Reshaping an antibody's grip on calmodulin

The starting design is an antibody Fv that rests on vertebrate calmodulin 3, a calcium-sensing protein, touching its N-terminal lobe with all three heavy-chain CDR loops and the first light-chain loop. Every structure and binding outcome here comes from a computer model, and none has been measured.

The target sequence: QADQLTEEQIAEFKEAFSLFDKDGDGTITTKELGTVMRSLGQNPTEAELQDMINEVDADGNGTIDFPEFLTMMARKMKDTDSEEEIREAFRVFDKDGNGYISAAELRHVMTNLGEKLTDEEVDEMIREADIDGDGQVNYEEFVQMMTAK

The starting design: VH: QVQLPESGPRLVKPSETLSLTCSVSGESISGLLDMFTWIRQHPGKGLEWIGNIYPISYTQYSPSLKTRLTISIDTSKNQFYLRLNSATAADTAVYYCARSRPQLYSGAIIFYFMDVWGQGTTVTVSS VL: DIVMTQSPLSLPVTPGEPASISCRSSQSVVKHKRYSVLDWYLQKPGQSPQLLIYLASNRASGVPDRFSGSGSGTYFTLKISRVEAEDVGVYYCMQSLHTPYTFGQGTKVEIK

Predicted complex (target, then binder):
Amino acid sequence: QADQLTEEQIAEFKEAFSLFDKDGDGTITTKELGTVMRSLGQNPTEAELQDMINEVDADGNGTIDFPEFLTMMARKMKDTDSEEEIREAFRVFDKDGNGYISAAELRHVMTNLGEKLTDEEVDEMIREADIDGDGQVNYEEFVQMMTAK
Amino acid sequence: QVQLPESGPRLVKPSETLSLTCSVSGESISGLLDMFTWIRQHPGKGLEWIGNIYPISYTQYSPSLKTRLTISIDTSKNQFYLRLNSATAADTAVYYCARSRPQLYSGAIIFYFMDVWGQGTTVTVSS
Amino acid sequence: DIVMTQSPLSLPVTPGEPASISCRSSQSVVKHKRYSVLDWYLQKPGQSPQLLIYLASNRASGVPDRFSGSGSGTYFTLKISRVEAEDVGVYYCMQSLHTPYTFGQGTKVEIK
């Protein structure tokens, strides 16, 4: 999984990790994970941080070595790439650039992403995403709903 | 079958640089998280860890040697290297190289075990 | 540094009899609350070390089942249920939780 990172990403992650590896022991604490990620320009939510910490230390009292950190980041970057791909597909239909598209346009995007969903499945997803009931969907929230599941 | 022959000068003069090569044969250095290790054994003594390197050029060094120590890797030549500056008689030892593959456990937990060792090469530091 | 202390340092054995070697660490070698990062190596006369046991209790590939490891935290034991002549050599425990990775002093097992 770390094999899916570019050499540039690995170099950035190595540099950031090294700043927090004060003893040169090759580890950072799980409590430092969020700070390391923010130094890399990431902005993880508390839920995302807790999910990553749970991959090595459910109680949050331990350490993360560099191979483990790379593996965690590779998985995070893969999830982020999937989200961005979906966002780009939606942006095609957001002509005003306001972050909203119609339910019909959302259905069209879902079809173009190659998902074989029934009309009923798409309708249910749209109902969950259309919080205001106005027929307009905030696609950032929809993308997050899709990828969290 | 994987083998890790060590090579380099057997006699090194004090204050000069001790330089060794570990050649990996029987497989390619291809995994970014494979780990390669130098270990030494002083005459009549036990084993001492020197340091690790990964193909991404990430290194971990013994603190007692760190100021004199460089470990490097050349994946195109399938080799990794030990360079220990300012050698003294205390550096006289048999030097081993070893290889560990990453073992993925639950989640992102990874462990390493030195499952392949070289034959060892004796280096004497003497006038 | 984590100091690894083996006992005994010399262990004469009779073939066919059991043998036991202990290893104590100056600090816990447990990672992620779950795994003792403690390995055992055997260095036979004139040979390089070879891995016997990893993570305290797991036999490496090709290691006979007469070898077993146990323990957790700071105290570990390697047992040989029936010593054979080929088992002579120096046994080392090693921790790889914290750098520098450290070995015990070694236990020399020999036929008496």
């Amino acid at each position: 999984q770390a094999d899916q990172l570019t050499e540039e990403q690995i170099a950035e992650f190595k540099e950031a990790f090294s700043l927090f590896d004060k003893d040169g022991d090759g580890t950072i604490t799980t409590k430092e994970l969020g700070t390391v990620m923010r130094s890399l320009g990431q902005n993880p939510t508390e839920a995302e941080l807790q999910d990553m910490i749970n991959e090595v230390d459910a109680d949050g009292n331990g350490t993360i070595d560099f191979p483990e950190f790379l593996t965690m980041m590779a998985r995070k970057m893969k999830d982020t790439d999937s989200e961005e791909e979906i966002r780009e597909a939606f942006r095609v239909f957001d002509k005003d650039g306001n972050g909203y598209i119609s339910a019909a346009e959302l259905r069209h995007v879902m079809t173009n992403l190659g998902e074989k969903l029934t009309d009923e499945e798409v309708d249910e997803m749209i109902r969950e995403a259309d919080i205001d009931g106005d027929g307009q969907v905030n696609y950032e929230e929809f993308v997050q709903m899709m990828t969290a599941k | 079958q994987v083998q890790l022959p060590e090579s380099g000068p057997r006699l090194v003069k004090p204050s000069e640089t001790l330089s060794l090569t570990c050649s990996v044969s029987g497989e390619s250095i291809s995994g970014l998280l494979d780990m390669f290790t130098w270990i030494r054994q002083h005459p009549g003594k036990g084993l001492e860890w020197i340091g690790n390197i990964y193909p991404i050029s990430y290194t971990q060094y013994s603190p007692s040697l760190k100021t004199r120590l460089t470990i490097s890797i050349d994946t195109s030549k399938n080799q990794f290297y030990l360079r220990l500056n300012s050698a003294t008689a205390a550096d006289t030892a048999v030097y081993y190289c070893a290889r560990s593959r990453p073992q993925l456990y639950s989640g992102a937990i990874i462990f390493y075990f030195m499952d392949v060792w070289g034959q060892g090469t004796t280096v004497t530091v003497s006038s | 540094d984590i100091v690894m202390t083996q006992s005994p340092l010399s262990l004469p054995v009779t073939p066919g009899e059991p043998a036991s070697i202990s290893c104590r660490s100056s600090q816990s070698v447990v990672k992620h609350k779950r795994y003792s990062v403690l390995d055992w190596y055997l260095q036979k006369p004139g040979q390089s070390p070879q891995l016997l046991i990893y993570l305290a209790s797991n036999r490496a590939s090709g290691v006979p089942d007469r070898f077993s490891g146990s323990g957790s935290g700071t105290y570990f034991t390697l047992k040989i249920s029936r010593v054979e002549a080929e088992d002579v050599g120096v046994y080392y425990c090693m921790q790889s939780l914290h750098t520098p990775y450290t070995f015990g002093q070694g236990t020399k097992v020999e036929i008496k």

Residues are numbered sequentially along each chain, with no antibody numbering scheme. Heavy-chain L33, Y54, I110 and Y112 gather around the target's helical P67, while heavy-chain I56 and Y58 cover its F66. Nearby, light-chain K31, H32 and K33 face an acidic stretch of the target that includes D59, D65 and E68. Each candidate is compared with the parent sequence, meaning the best design so far.

The first candidate combines heavy-chain Y58S and I109P with light-chain H32N. If I had to sum up the prediction in a phrase, it'd be much worse. In the parent, heavy-chain Y58 lies against the target's K14 and F66, heavy-chain I109 covers its V56, and light-chain H32 hydrogen bonds to its E68 and the V56 backbone. The model cannot place the variant reliably, so the new contacts are unknown. Serine gives up a ring, proline constrains the loop and asparagine has a shorter reach, and any of these could contribute.

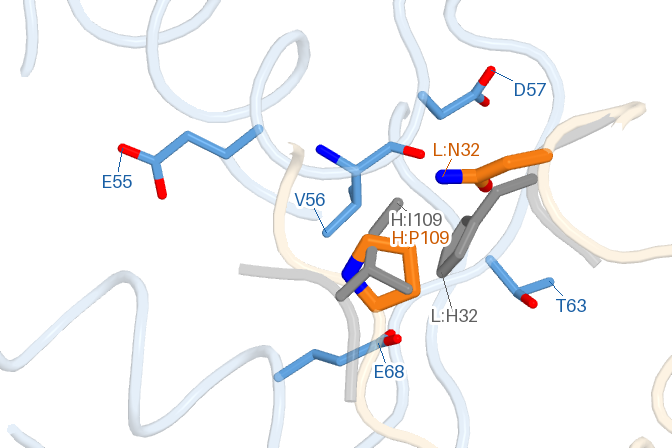
Light-chain H32N and heavy-chain I109P, laid onto the parent's pose near the target's V56 and E68, with old side chains gray, new ones orange and target residues blue. In every panel, a dashed line is a polar contact in that particular model; the text goes by what most predictions agree on, which may be fewer bonds.

Next come heavy-chain S57A and L104V with light-chain H98D. There is reason to expect that these changes make binding weaker. The original residues only graze the target, at K14, R75 and D25 respectively, and the variant has no dependable pose, so contacts explain little. One possibility is that the new aspartate is repelled by the target's D25.

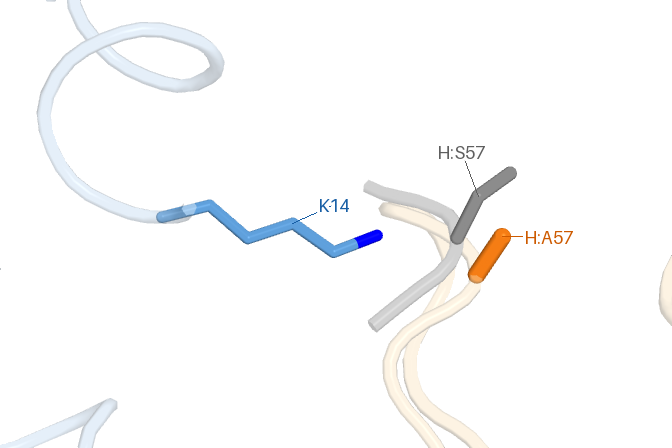
Heavy-chain S57A beside the target's K14.

Heavy-chain I110H is tried with light-chain H32L and H98Y. Binding-wise, this variant is predicted to be impaired, and its placement is uncertain. Heavy-chain I110 normally presses against the target's P67 and E68, and histidine makes that spot more polar. At light-chain position 32 the trade runs the other way, since leucine cannot form histidine's side-chain hydrogen bonds. Both are plausible costs, though the tyrosine near the target's D25 may also matter.

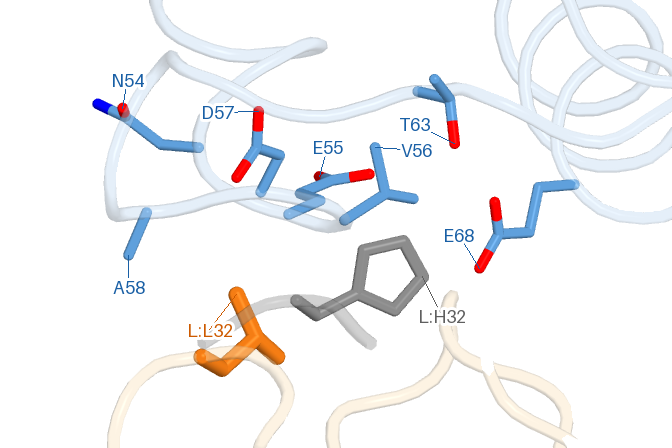
Light-chain H32L near the target's V56, D57 and E68.

The following candidate carries heavy-chain G107A and I109F. Owing to this pair, the modelled complex weakens sharply. In the parent, G107 hydrogen bonds through its backbone to the target's R75, and I109 meets the target's V56. No clear pose emerges afterward. Alanine allows fewer backbone shapes than glycine, and a flat phenyl ring may not fit where a branched chain does.

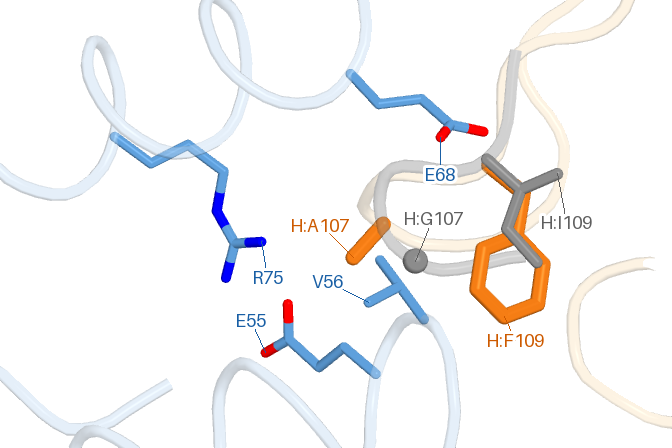
Heavy-chain I109F and G107A with the target's E55, V56, E68 and R75.

Binding is evaluated next for heavy-chain L33G, S106T and I109S, which hurt it badly in the prediction. L33 had leaned on the target's A2 and P67, I109 had covered its V56, and S106 had only brushed its E55. The model finds no settled arrangement for the variant. Stripping hydrophobic surface from two separate contact points seems the likeliest cause.

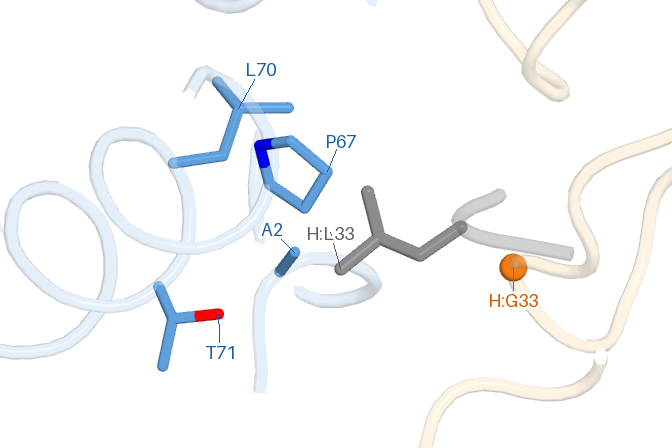
Heavy-chain L33G, laid onto the parent's pose by the target's A2 and P67.

Another candidate pairs heavy-chain L32V with Q60R. In a word, the predicted result is better. Leucine contacted only the target's D3, whereas valine touches both A2 and D3 and gains a backbone hydrogen bond to D3. The shorter side chain may let the loop sit closer. Arginine, like the glutamine before it, only skims the target's D25 and G26, although its charge suits the aspartate. The credit cannot be divided, and both changes enter the parent sequence.

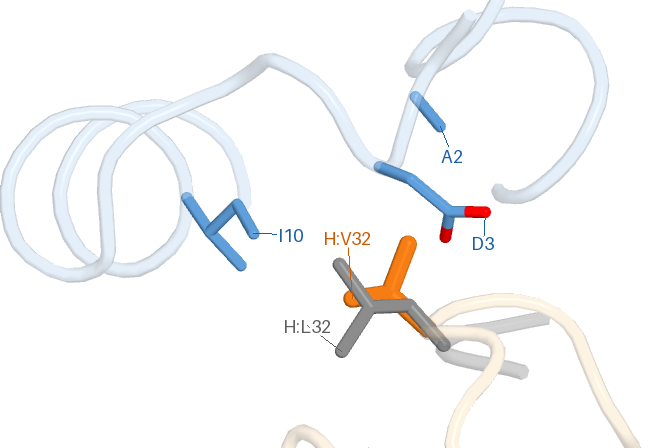
Heavy-chain L32V with the target's A2, D3 and I10.

Then come heavy-chain M35R and S57N. We can expect, on the model's evidence, that they make binding stronger. Neither position offers a direct explanation: heavy-chain residue 35 has no lasting target contact before or after, and residue 57 still just grazes the target's K14. The difference appears at heavy-chain R60, which now hydrogen bonds to the target's G24 backbone and rests on its D25. The changes may subtly reposition that loop, and extra positive charge could suit so acidic a target. Both are carried forward.

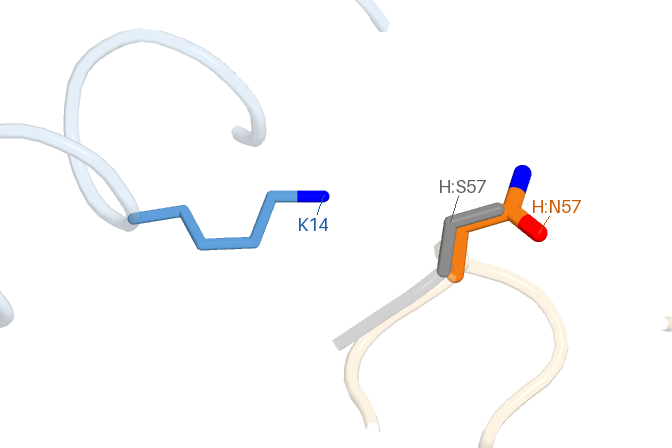
Heavy-chain S57N next to the target's K14.

Heavy-chain V32A, L33S and G107A are tried together. As far as predicted binding goes, the variant is severely impaired, with no trustworthy pose. The parent's V32 and L33 jointly cover the target's A2, D3, I10 and P67, and shrinking both probably leaves that surface poorly filled. Alanine at heavy-chain position 107 might also disturb the backbone that meets the target's R75.

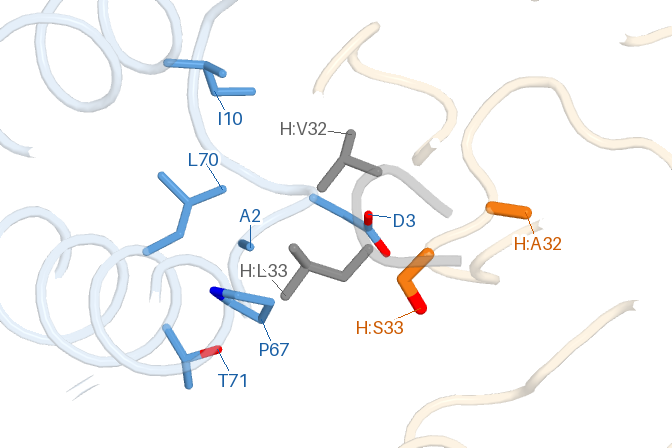
Heavy-chain L33S and V32A, laid onto the parent's pose near the target's A2, D3, I10 and P67.

The next candidate joins heavy-chain Y54V to light-chain K31Y. With these changes, the complex is predicted to weaken greatly. Heavy-chain Y54 had rested on the target's P67, and light-chain K31 had formed salt bridges with its D65 and E68. The new geometry is unresolved, but the chemistry suggests two losses: valine lacks the aromatic face that pairs well with proline, and tyrosine has no positive charge to offer two carboxylates.

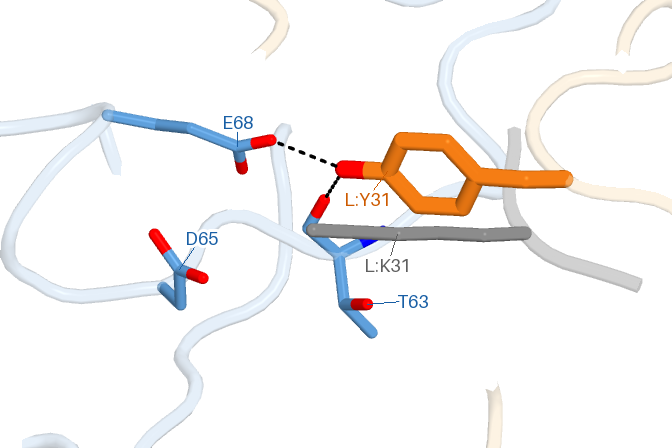
Light-chain K31Y with the target's T63, D65 and E68.

The model also evaluates heavy-chain S30V, I56L and Y58F, which do heavy damage to predicted binding. S30 only flanks the target's D3, but I56 fits against its I10 and F66, with a backbone hydrogen bond to its K14, and Y58 lies on K14 and F66. The last two changes look mild, moving a branch point and removing a hydroxyl, yet the variant cannot be placed with confidence. This patch may demand an exact shape, though S30V cannot be ruled out.

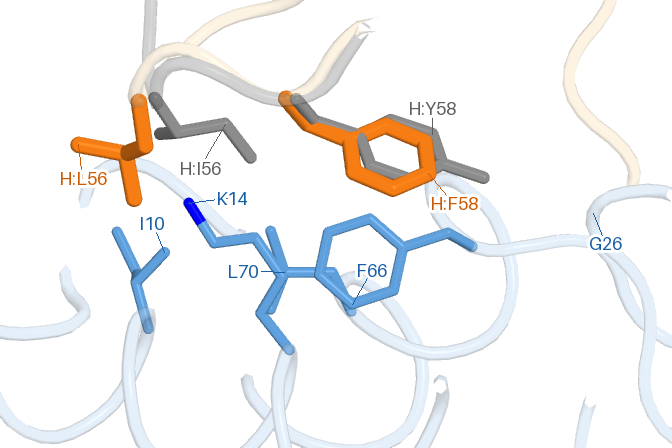
Heavy-chain I56L and Y58F, laid onto the parent's pose around the target's I10, K14 and F66.

Heavy-chain Y54M and Y112V arrive with light-chain T99N. My short summary of this prediction would be far worse. Both tyrosines contact the target's P67 in the parent, while the threonine is only at the fringe of its D25. No firm pose remains to inspect. The heavy-chain replacements are still hydrophobic, which hints that ring shape matters around this proline.

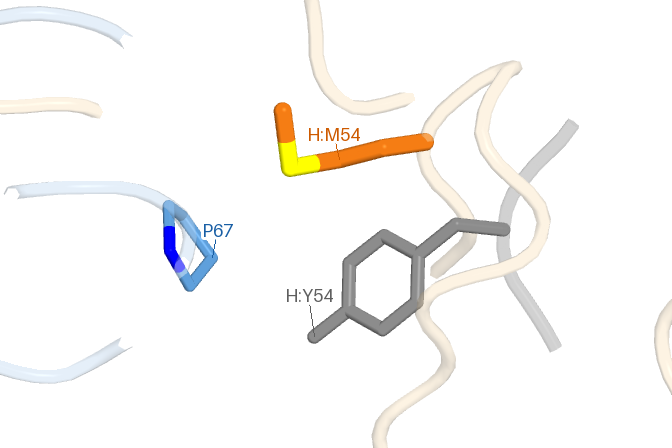
Heavy-chain Y54M beside the target's P67.

Now take heavy-chain L33V and Y58P. There is reason to expect much weaker binding from them, and the model leaves the pose in doubt. Valine may not span the target's A2 and P67 as leucine does. Proline removes the ring that covered the target's K14 and F66, and it could also distort the binder's backbone.

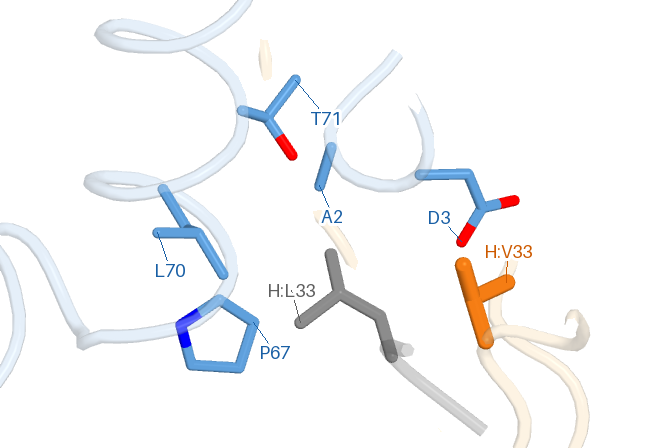
Heavy-chain L33V, laid onto the parent's pose near the target's A2 and P67.

Heavy-chain R101N and L104H are combined with light-chain K33H. In terms of computed binding, this variant is improved. Light-chain residue 33 exchanges a salt bridge to the target's D59 for a hydrogen bond to its D57 and close contact with both aspartates, so a compact polar ring seems to suit this loop. Neither new heavy-chain residue holds a steady contact, and the faint one between heavy-chain L104 and the target's R75 disappears.

Elsewhere, heavy-chain R60 settles onto the target's G26 and light-chain H32 onto its E68, while heavy-chain G107 loses its bond to the target's R75 and heavy-chain I110 lets go of E68. No single change can claim the net gain, and all three join the parent sequence.

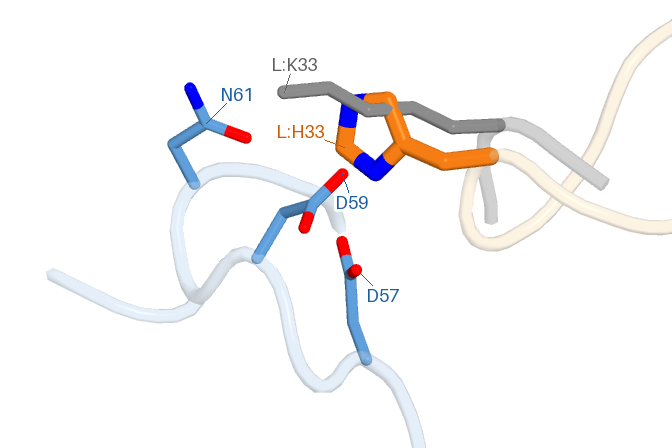
Light-chain K33H with the target's D57, D59 and N61.

Another combination is heavy-chain Y54V, Y58P and R60Q. Because of these changes, the modelled complex weakens drastically and has no well-defined pose. They remove the rings over the target's P67 and F66, along with the arginine that reaches its G24, D25 and G26. Altering three contacts on one binder loop is probably too much, whichever matters most.

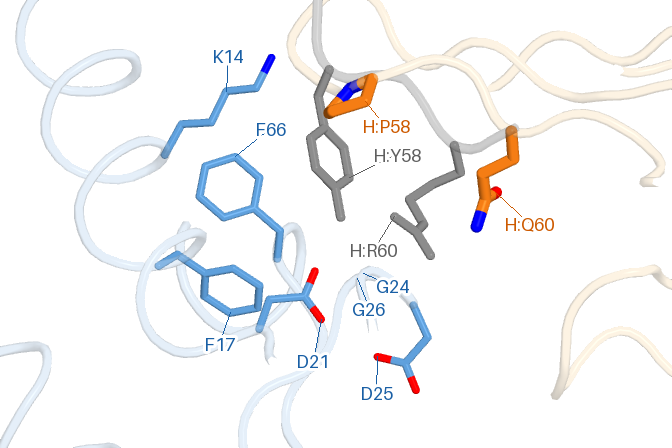
Heavy-chain R60Q and Y58P near the target's K14, G24, D25, G26 and F66.

Heavy-chain V32I and L33W are evaluated as a pair, and they hurt predicted binding considerably. Tryptophan keeps the contacts with the target's A2 and P67 and adds its L70, and heavy-chain G107 regains its bond to the target's R75. Isoleucine, however, touches only the target's A2, giving up I10 and D3, backbone hydrogen bond included. The added bulk may push the loop away, so a new contact need not mean a better fit.

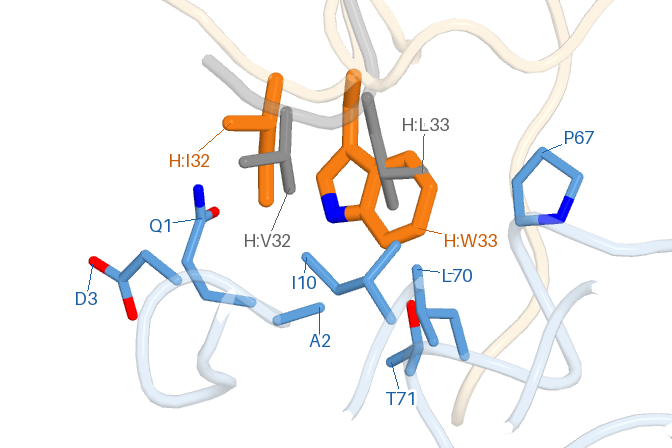
Heavy-chain L33W and V32I with the target's A2, D3, I10, P67 and L70.

Heavy-chain I56R comes with heavy-chain Y112E. Summed up briefly, the forecast is much worse. The parent's isoleucine sits on the target's I10 and F66, and its tyrosine on the target's P67. The variant's position is too uncertain to read, but both changes put charge against nonpolar surface, where shedding water is likely to be costly.

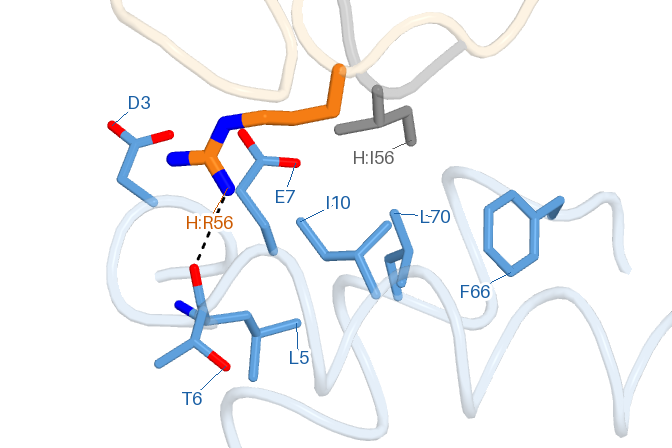
Heavy-chain I56R near the target's E7, I10 and F66.

The best design overall carries heavy-chain L32V, M35R, S57N, Q60R, R101N and L104H, plus light-chain K33H. It is predicted to bind far better than the starting design, although the model is only moderately confident in its interface.

The final design: VH: QVQLPESGPRLVKPSETLSLTCSVSGESISGVLDRFTWIRQHPGKGLEWIGNIYPINYTRYSPSLKTRLTISIDTSKNQFYLRLNSATAADTAVYYCARSNPQHYSGAIIFYFMDVWGQGTTVTVSS VL: DIVMTQSPLSLPVTPGEPASISCRSSQSVVKHHRYSVLDWYLQKPGQSPQLLIYLASNRASGVPDRFSGSGSGTYFTLKISRVEAEDVGVYYCMQSLHTPYTFGQGTKVEIK

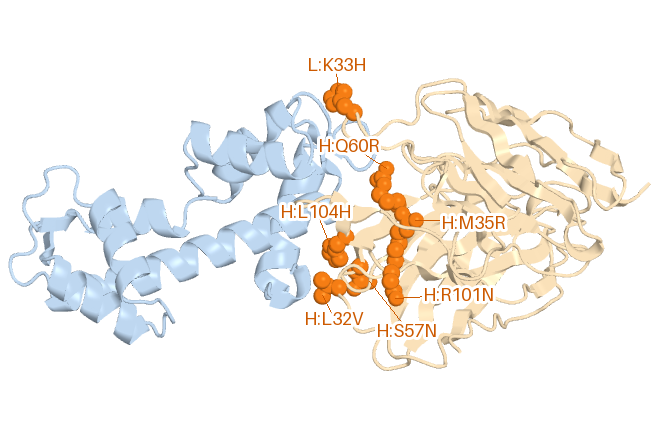
The whole final complex, with the target pale blue, the binder pale orange and side chains that differ from the start as orange spheres.

So what does this target want? Since changes always came in groups, the evidence for any one position is indirect, but the predictions favor a closely fitted hydrophobic center. On the heavy chain, that means aromatic Y54 and Y112 with aliphatic L33 and I110 around the target's P67, I56 and Y58 over its F66, and I109 on its V56. A compact V32 suits the target's N-terminus, and heavy-chain A108 adds a backbone hydrogen bond to the target's E55.

Around that center, the predictions favor positive charges and hydrogen-bond donors: heavy-chain R60 at the target's G24 to G26, light-chain K31 and H32 at its D65 and E68, and light-chain H33 at its D57 and D59. They disfavor resizing the central side chains, adding charge to nonpolar patches, putting proline into the contact loops and removing the partners of the target's acidic residues. The modelled gains come from adjusting the rim and its supporting residues while leaving the center intact.